# Recognition of RepA by a designed minibinder

RepA is a replication initiator protein encoded by plasmids of the Enterobacteriaceae.

Target sequence: SSRQTRGTVTFRITFPSLSFSLSCHPYFVQLREQAGRKRDFRPEREKLLDAIVPLLVSTVDRATHIDTINLSKMAWQLSEKDSEGNVIRKVTVPRVCRLLQHMMEFGLLALPEGVTWDPFNRKWFPKHVVLTERLWKMIGVDLDKLYAEQAEQVAAEAAGWITRDEHGQAEEISVKA

Starting binder, 72 residues: MKLIFRNKGGLLFISDFDSGNSAIVDRDNLKKLSDSDVVKGFRDVFPDSKLSDDEIIKIMKYSDGKDITVDQ

Predicted starting complex, target first:
Amino acid sequence: SSRQTRGTVTFRITFPSLSFSLSCHPYFVQLREQAGRKRDFRPEREKLLDAIVPLLVSTVDRATHIDTINLSKMAWQLSEKDSEGNVIRKVTVPRVCRLLQHMMEFGLLALPEGVTWDPFNRKWFPKHVVLTERLWKMIGVDLDKLYAEQAEQVAAEAAGWITRDEHGQAEEISVKA
Amino acid sequence: MKLIFRNKGGLLFISDFDSGNSAIVDRDNLKKLSDSDVVKGFRDVFPDSKLSDDEIIKIMKYSDGKDITVDQ
């Protein structure tokens, strides 16, 4: 019989293989130990950490590296579903919020320049975050290529070759199947 | 199924927003894989995709790093 992995799962398709799991990255382990967190994440949290990164990358602004955070949408996307689409392991909004806060604590996410997060409402999470160089390095992207891609997008927008839609999103290729 | 393909710094990020499955692939390694291996790897992660083998190969190996969204 075949086994299919469904829900919040991230794989690296490599030849030769490259390991990808943020919870096991030596730098992240060092940051966790420095913050006094000596235990490994529970398996469920490791899967969540690994799964949230591709979601953030899928929505990141190519020119600014800013992401707009929709906690409810992210919680639903991260929830494990069976083959019929039924939620079998729910990821709650507070749990996504805490994970993102930990990522900010470790410098993987940051507030955009000039923005402060209001601590008065501890249930709030900033609407916008920046994916930091530290995050890109831990994922394994080539920073020179990444920043060249970013600069190209900025220049194309400034020249008027790329426009933003009504939601502030830059042009992309969309295919309907 | 909504598949999101994003090219960042030599890596190809693929996400299925409905299932939460995802893949991260080094593009230089993709060039070294046979077409059949690329298709097999894709279908192992995204078994419900309606993309044909040729479409998978075109997007994975020959998209020139374009950001692509496939809504199936």

The site combined a helical surface of the target, including Pro54, Leu55, Val57, Ser58, Trp136, Ile139 and Leu146, with loops around target residues 6–15, 60–62, 79–81 and 140–142. The starting binder met it mainly with β-strands, laying its Leu11 and Phe13 against target Ile139 and Val141. All structures and binding effects described here were computed; none was measured.

Every swap was made in the binder. Each variant was compared with the working design, the best found up to that point. Swaps came in groups, so their individual roles could only be inferred.

1. Ser15Lys, Asp18Phe and Val70Phe were predicted to weaken binding greatly. Like the serine before it, Lys15 only grazed the target near Leu55, while Phe18 gained a backbone hydrogen bond to target Lys81. In the last strand, Phe70 lost the valine's contact with target Val175, and binder Asp67 and Ile68 let go of target Ile173. This loosening may have outweighed the new bond. The starting binder remained the working design.

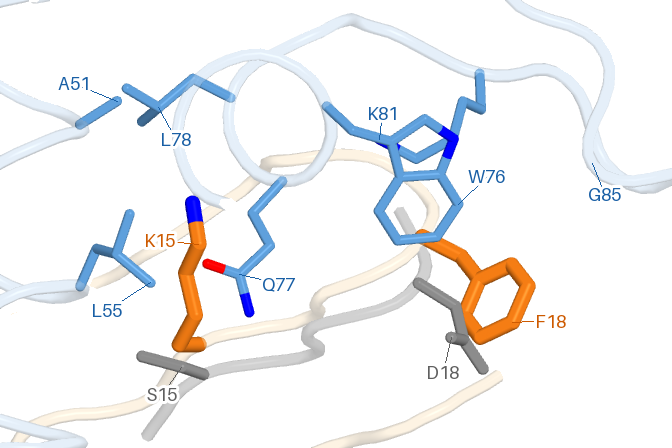
Asp18Phe and Ser15Lys near target Leu55, Trp76, Gln77 and Lys81, with old side chains gray, new ones orange and target residues blue. The close-ups each come from a single predicted structure, whose polar contacts are dashed; some don't hold up in repeat predictions, and the text doesn't count them.

2. Leu11His, Ile24Val and Gly41Ile ranked far worse and were dropped. The variant could not be placed reliably on the target. Leu11 had rested against target Ile139 and Val141, an oily surface probably ill suited to polar histidine. Ile24 had paired its backbone with target Phe11 and Ile13 and leaned on target Arg12 and Pro54, which a shorter valine might reach less well.

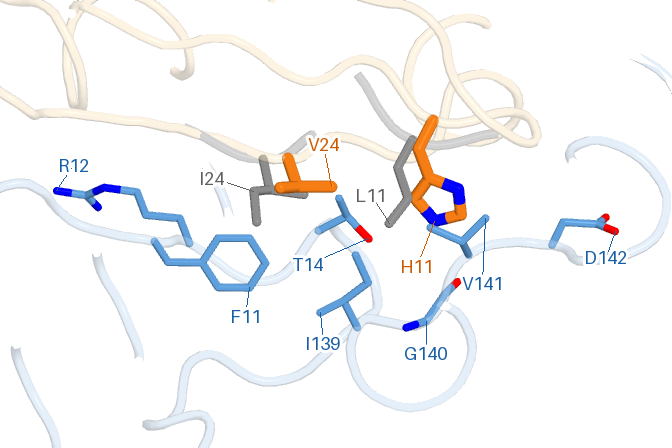
Ile24Val and Leu11His with target Phe11, Arg12, Ile139 and Val141.

3. Lys8Thr, Gly20Pro and Pro47Lys were predicted to stabilize the complex greatly, and this variant became the working design. Thr8, in the first strand, kept the contact with target Trp136 but lost Leu146. Where glycine had only skimmed the surface, Pro20 settled against target Leu78 and Glu80, plausibly stiffening its loop too. Lys47 gave up the proline's contact with target Gln4. The binder shifted, and its Arg6 traded bonds with target Ser58 and Glu172 for hydrogen bonds to the backbone of target Val57 and Val60, despite approaching the positive Arg62.

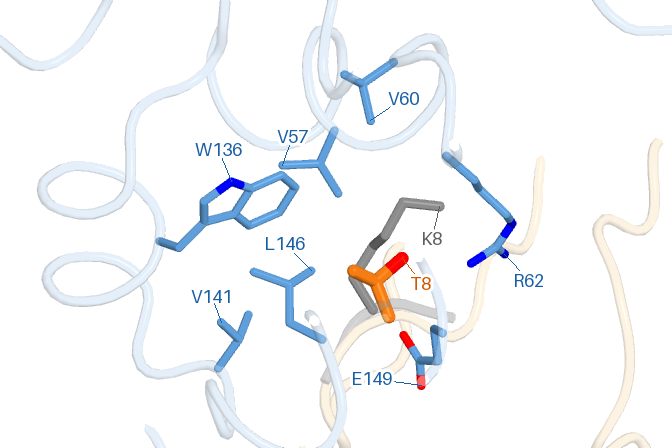
Lys8Thr among target Val57, Val60, Arg62, Trp136 and Leu146.

4. Arg6Ala, Phe17Val and Asp18Glu were predicted to be deleterious and were not kept. Alanine could not replace the arginine's hydrogen bonds to target Val57 and Val60, and binder Ser15 lost its bond to target Ser58. Position 17 remained marginal. New contacts from Glu18 to target Trp76 and from binder Thr8 to target Arg62 apparently did not compensate.

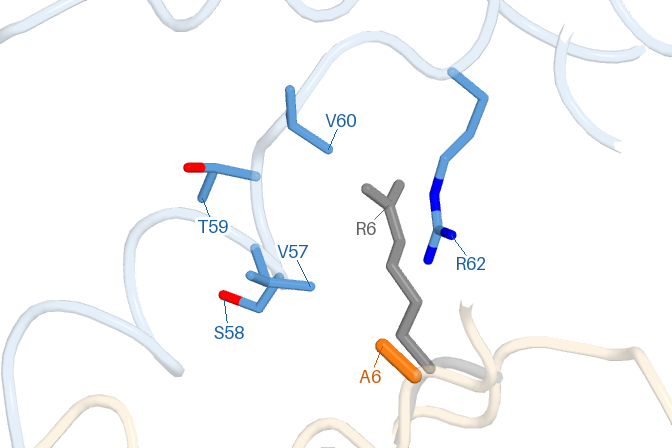
Arg6Ala beside target Val57, Ser58, Val60 and Arg62.

5. Gly10Lys, Pro20His and Ile24Ser were predicted to destabilize the complex severely, leaving the working design unchanged. No dependable binding mode emerged. The swaps removed the proline lying against target Leu78 and Glu80, took away hydrophobic cover from target Pro54, and put a positive charge near target Lys145. Any of these could have contributed.

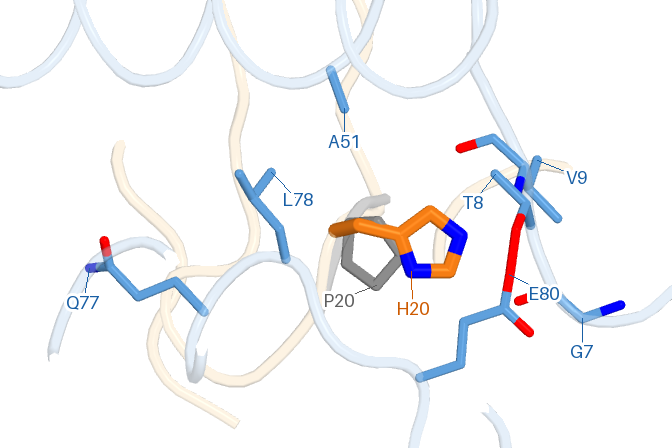
Pro20His, overlaid on the working design's pose, near target Gln77, Leu78 and Glu80.

6. Asp18Glu, Ala23Gln and Asp67Glu ranked worse and were set aside. Glu18 again reached target Trp76, while Gln23 made only glancing contacts. Glu67 lost the aspartate's salt bridge to target Arg62, so conserving the charge did not conserve the interaction. The binder moved, gaining contacts with target Phe15 and Arg62 but pulling its Phe13 away from target Val141.

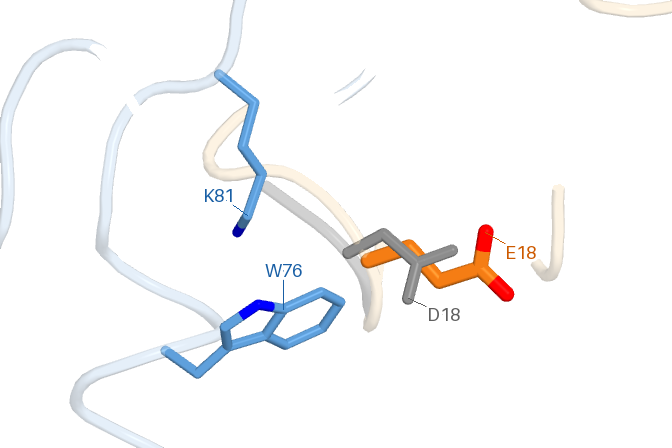
Asp18Glu next to target Trp76 and Lys81.

7. Gly10Asn, Ser15Leu and Phe17Gln were predicted to weaken binding and were discarded. Unlike the glycine, Asn10 hydrogen-bonded to the backbone of target Gly140 and Asp142. However, the binder shifted, its Gly9 lost the backbone bond to Asp142, and its Phe13 left target Val141. Leu15 replaced the serine's hydrogen bonds to target Pro54 and Ser58 with nonpolar contact at Leu55 and Ser58, and Gln17 stayed peripheral. The new bonds seemed to come at the expense of established ones.

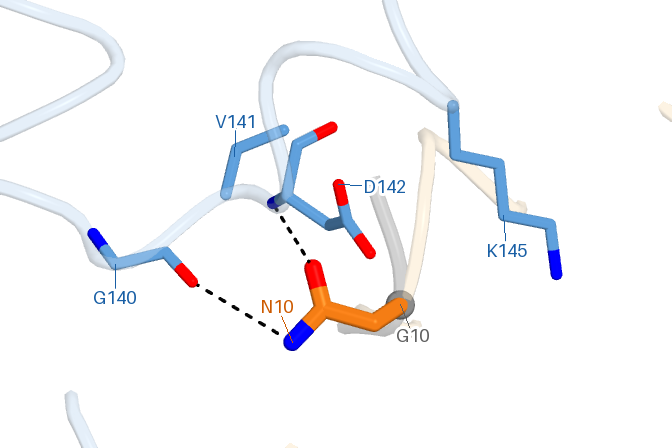
Gly10Asn with target Gly140, Val141, Asp142 and Lys145.

8. Thr8Lys, Pro20Gly and Gly41Ile ranked far worse and were not adopted. Lys8 regained target Leu146, but Gly20 lost target Leu78 and Glu80, and Ile41 found no lasting partner. Binder Arg6 swung from target Val57 and Val60 back to Ser58. Since Lys47 was still present, this partial reversal suggested that the earlier gain owed more to Thr8, Pro20 or both, although Ile41 clouded the comparison.

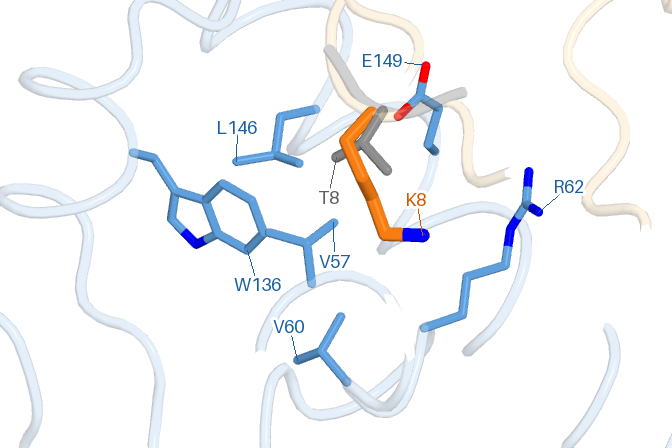
Thr8Lys facing target Val57, Arg62, Trp136 and Leu146.

9. Gly9Asp, Asn29Gln and Asp44His were predicted to be strongly deleterious, and the working design stood. The variant's placement was uncertain. Gly9 had used its loop backbone to hydrogen-bond with target Asp142 and Glu149, where an aspartate could bring both crowding and charge repulsion. In the binder's helices, Asn29 had touched target Phe15, while Asp44 had no steady partner.

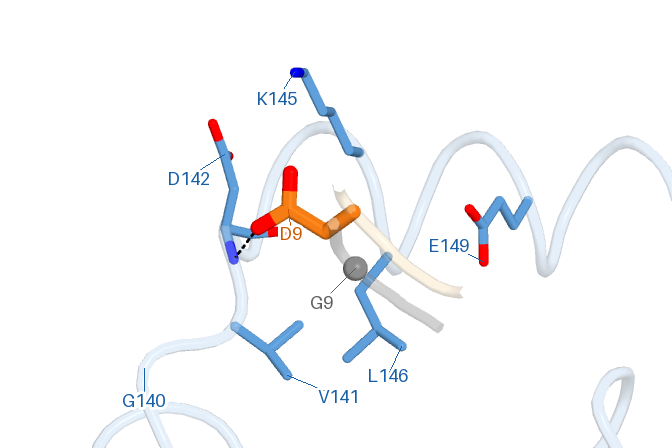
Gly9Asp near target Asp142, Lys145 and Glu149.

10. Asn7Thr, Gly9Asn and Ala23Glu were predicted to weaken binding sharply and were rejected. Again, no trustworthy arrangement was found. Asn7 had bonded to target Arg62 through its backbone, and Ala23 had scarcely met the target. With neutral asparagine faring as poorly as aspartate, position 9 may have needed glycine's small size or backbone freedom, though neither swap was tested alone.

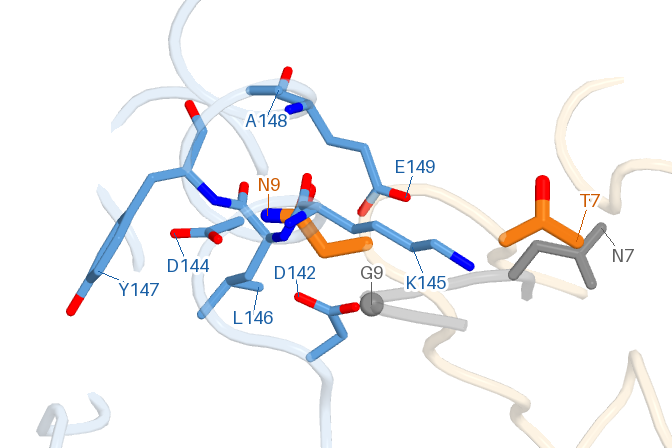
Gly9Asn and Asn7Thr, overlaid on the working design's pose, near target Asp142, Leu146 and Glu149.

11. Thr8Phe, Ser15Val and Gly41Met were predicted to strengthen binding, and all three passed into the working design. Threonine had contacted only target Trp136, whereas the phenylalanine ring also reached Val57, Val60, Arg62 and Leu146, apparently filling a largely hydrophobic pocket. Val15, in the second strand, exchanged the serine's hydrogen bonds for a close fit against target Pro54, Leu55 and Ser58. Met41 made no persistent contact. Binder Arg6 added a hydrogen bond to the backbone of target Ser58.

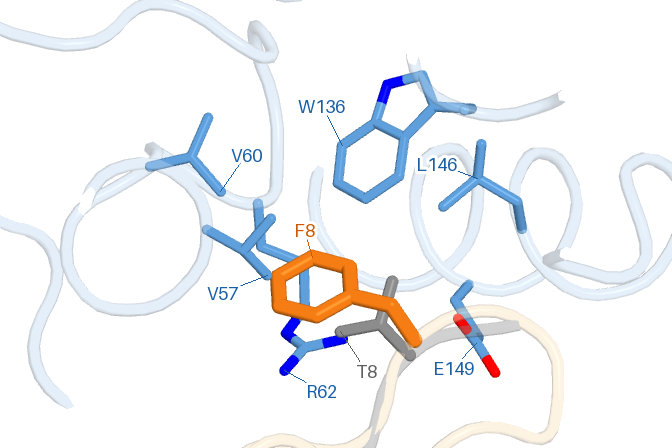
Thr8Phe among target Val57, Val60, Arg62, Trp136 and Leu146.

12. Arg6Asn, Ala23Asp and Val25Leu ranked far worse and went no further. The complex could not be modelled with confidence. Ala23 and Val25 had no steady target contacts, so the clearest loss was Arg6, whose hydrogen bonds to target Val57, Ser58 and Val60 asparagine was probably too short to reproduce. An effect on the binder's own third strand remained possible.

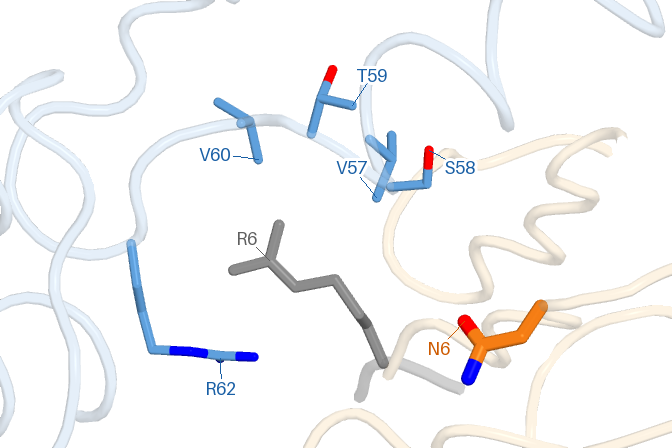
Arg6Asn, overlaid on the working design's pose, beside target Val57, Ser58, Val60 and Arg62.

13. Gly10Leu, Pro20Ala and Leu33Gln were predicted to destabilize the complex greatly and were not retained. Leu10 gained contact with target Lys145, but alanine gave up the proline's snug fit against target Thr8, Leu78 and Glu80. Position 33 had no steady contact before or after. As the binder shifted, its Leu11 left target Ile139 and its Ile24 left target Pro54, suggesting that loop changes had disturbed the neighboring strands.

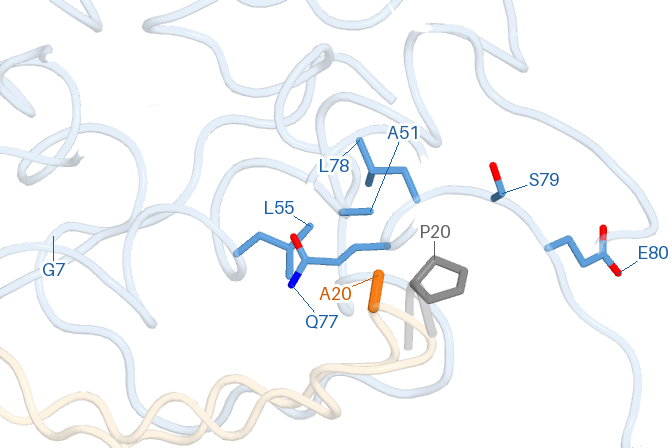
Pro20Ala near target Ala51, Gln77, Leu78 and Glu80.

14. Leu11Val, Phe13Arg and Ile24Arg were predicted to be highly deleterious and were abandoned. No credible docking was obtained. The original side chains had together covered target Pro54, Val57, Ile139 and Val141. Shortening one and charging the others probably spoiled this hydrophobic surface, with Arg24 also placed near the like charge of target Arg12.

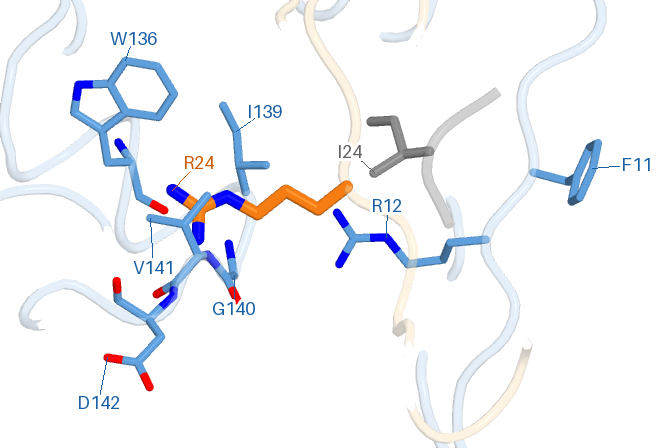
Ile24Arg, overlaid on the working design's pose, with target Phe11, Arg12 and Ile139.

15. Phe8Trp, Val15Phe and Asp18Tyr ranked far worse, so the working design was kept. Trp8 contacted the same target residues as phenylalanine, and Tyr18 and binder Phe17 both reached target Trp76. Phe15, however, held only target Leu55, losing Pro54 and Ser58. The binder shifted, perhaps displaced by the larger rings, but the contacts did not fully explain so large a decline.

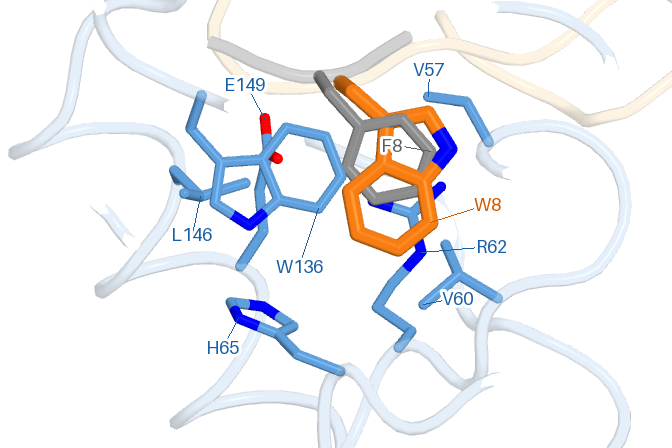
Phe8Trp among target Val57, Val60, Arg62, Trp136 and Leu146.

16. Arg6Asn, Phe8Ile and Phe13Ser were predicted to weaken binding greatly and were not carried forward. Asn6 touched target Ser58 but made none of the arginine's hydrogen bonds. Ile8 no longer reached target Val57 or Val60, and Ser13 lost target Ile139 and only brushed Val57. All three swaps thus withdrew from Val57, and the binder changed position.

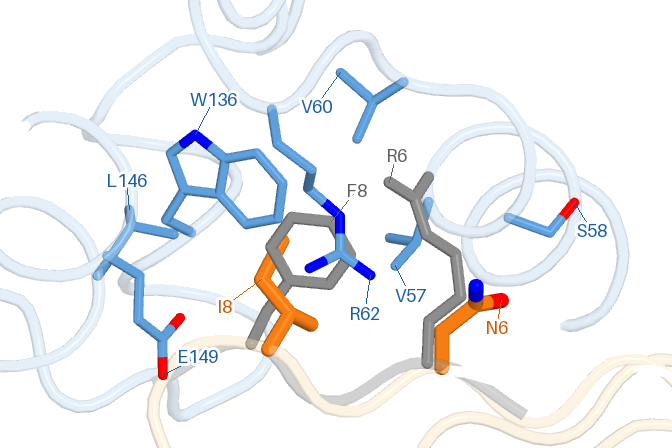
Phe8Ile and Arg6Asn with target Val57, Ser58, Val60, Trp136 and Leu146.

The best design was variant 11, which ranked far better than the start and had a confidently predicted interface. Relative to the start, it carried Lys8Phe, Ser15Val, Gly20Pro, Gly41Met and Pro47Lys.

Final sequence: MKLIFRNFGGLLFIVDFDSPNSAIVDRDNLKKLSDSDVVKMFRDVFKDSKLSDDEIIKIMKYSDGKDITVDQ

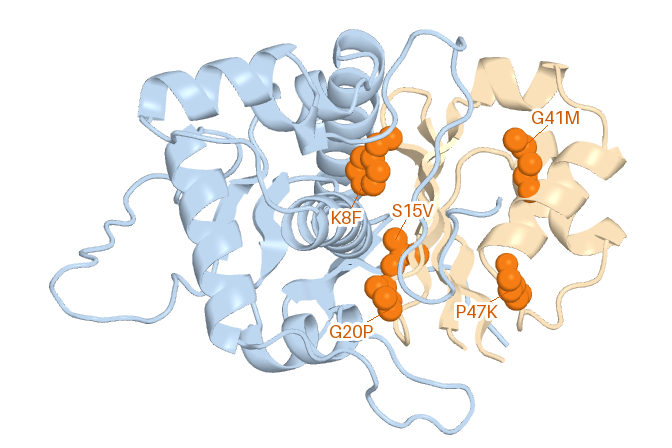
The whole final complex, with the target pale blue, the binder pale orange and side chains that differ from the start shown as orange spheres.

The predictions favored a binder with well-sized hydrophobic side chains along its strands: Phe8 in the pocket by target Trp136 and Leu146, Leu11 and Phe13 over target Ile139, and compact Val15 and Ile24 around target Pro54. They also favored a long hydrogen-bond donor, Arg6, for the backbone of target Val57, Ser58 and Val60. In the binder's loops, the preferred residues were Gly9 beside target Asp142, glycine at position 10, Pro20 against target Leu78 and Glu80, and Asp67 opposite target Arg62. Met41 and Lys47 had no evident role at the interface.

With the caution that no swap was tested alone, the predictions argued against polar or charged residues at binder positions 11, 13 and 24, shortening Arg6, replacing Gly9, Gly10 or Pro20, and putting anything larger than valine at position 15. Added contacts tended to be unhelpful when they came with the loss of these anchors.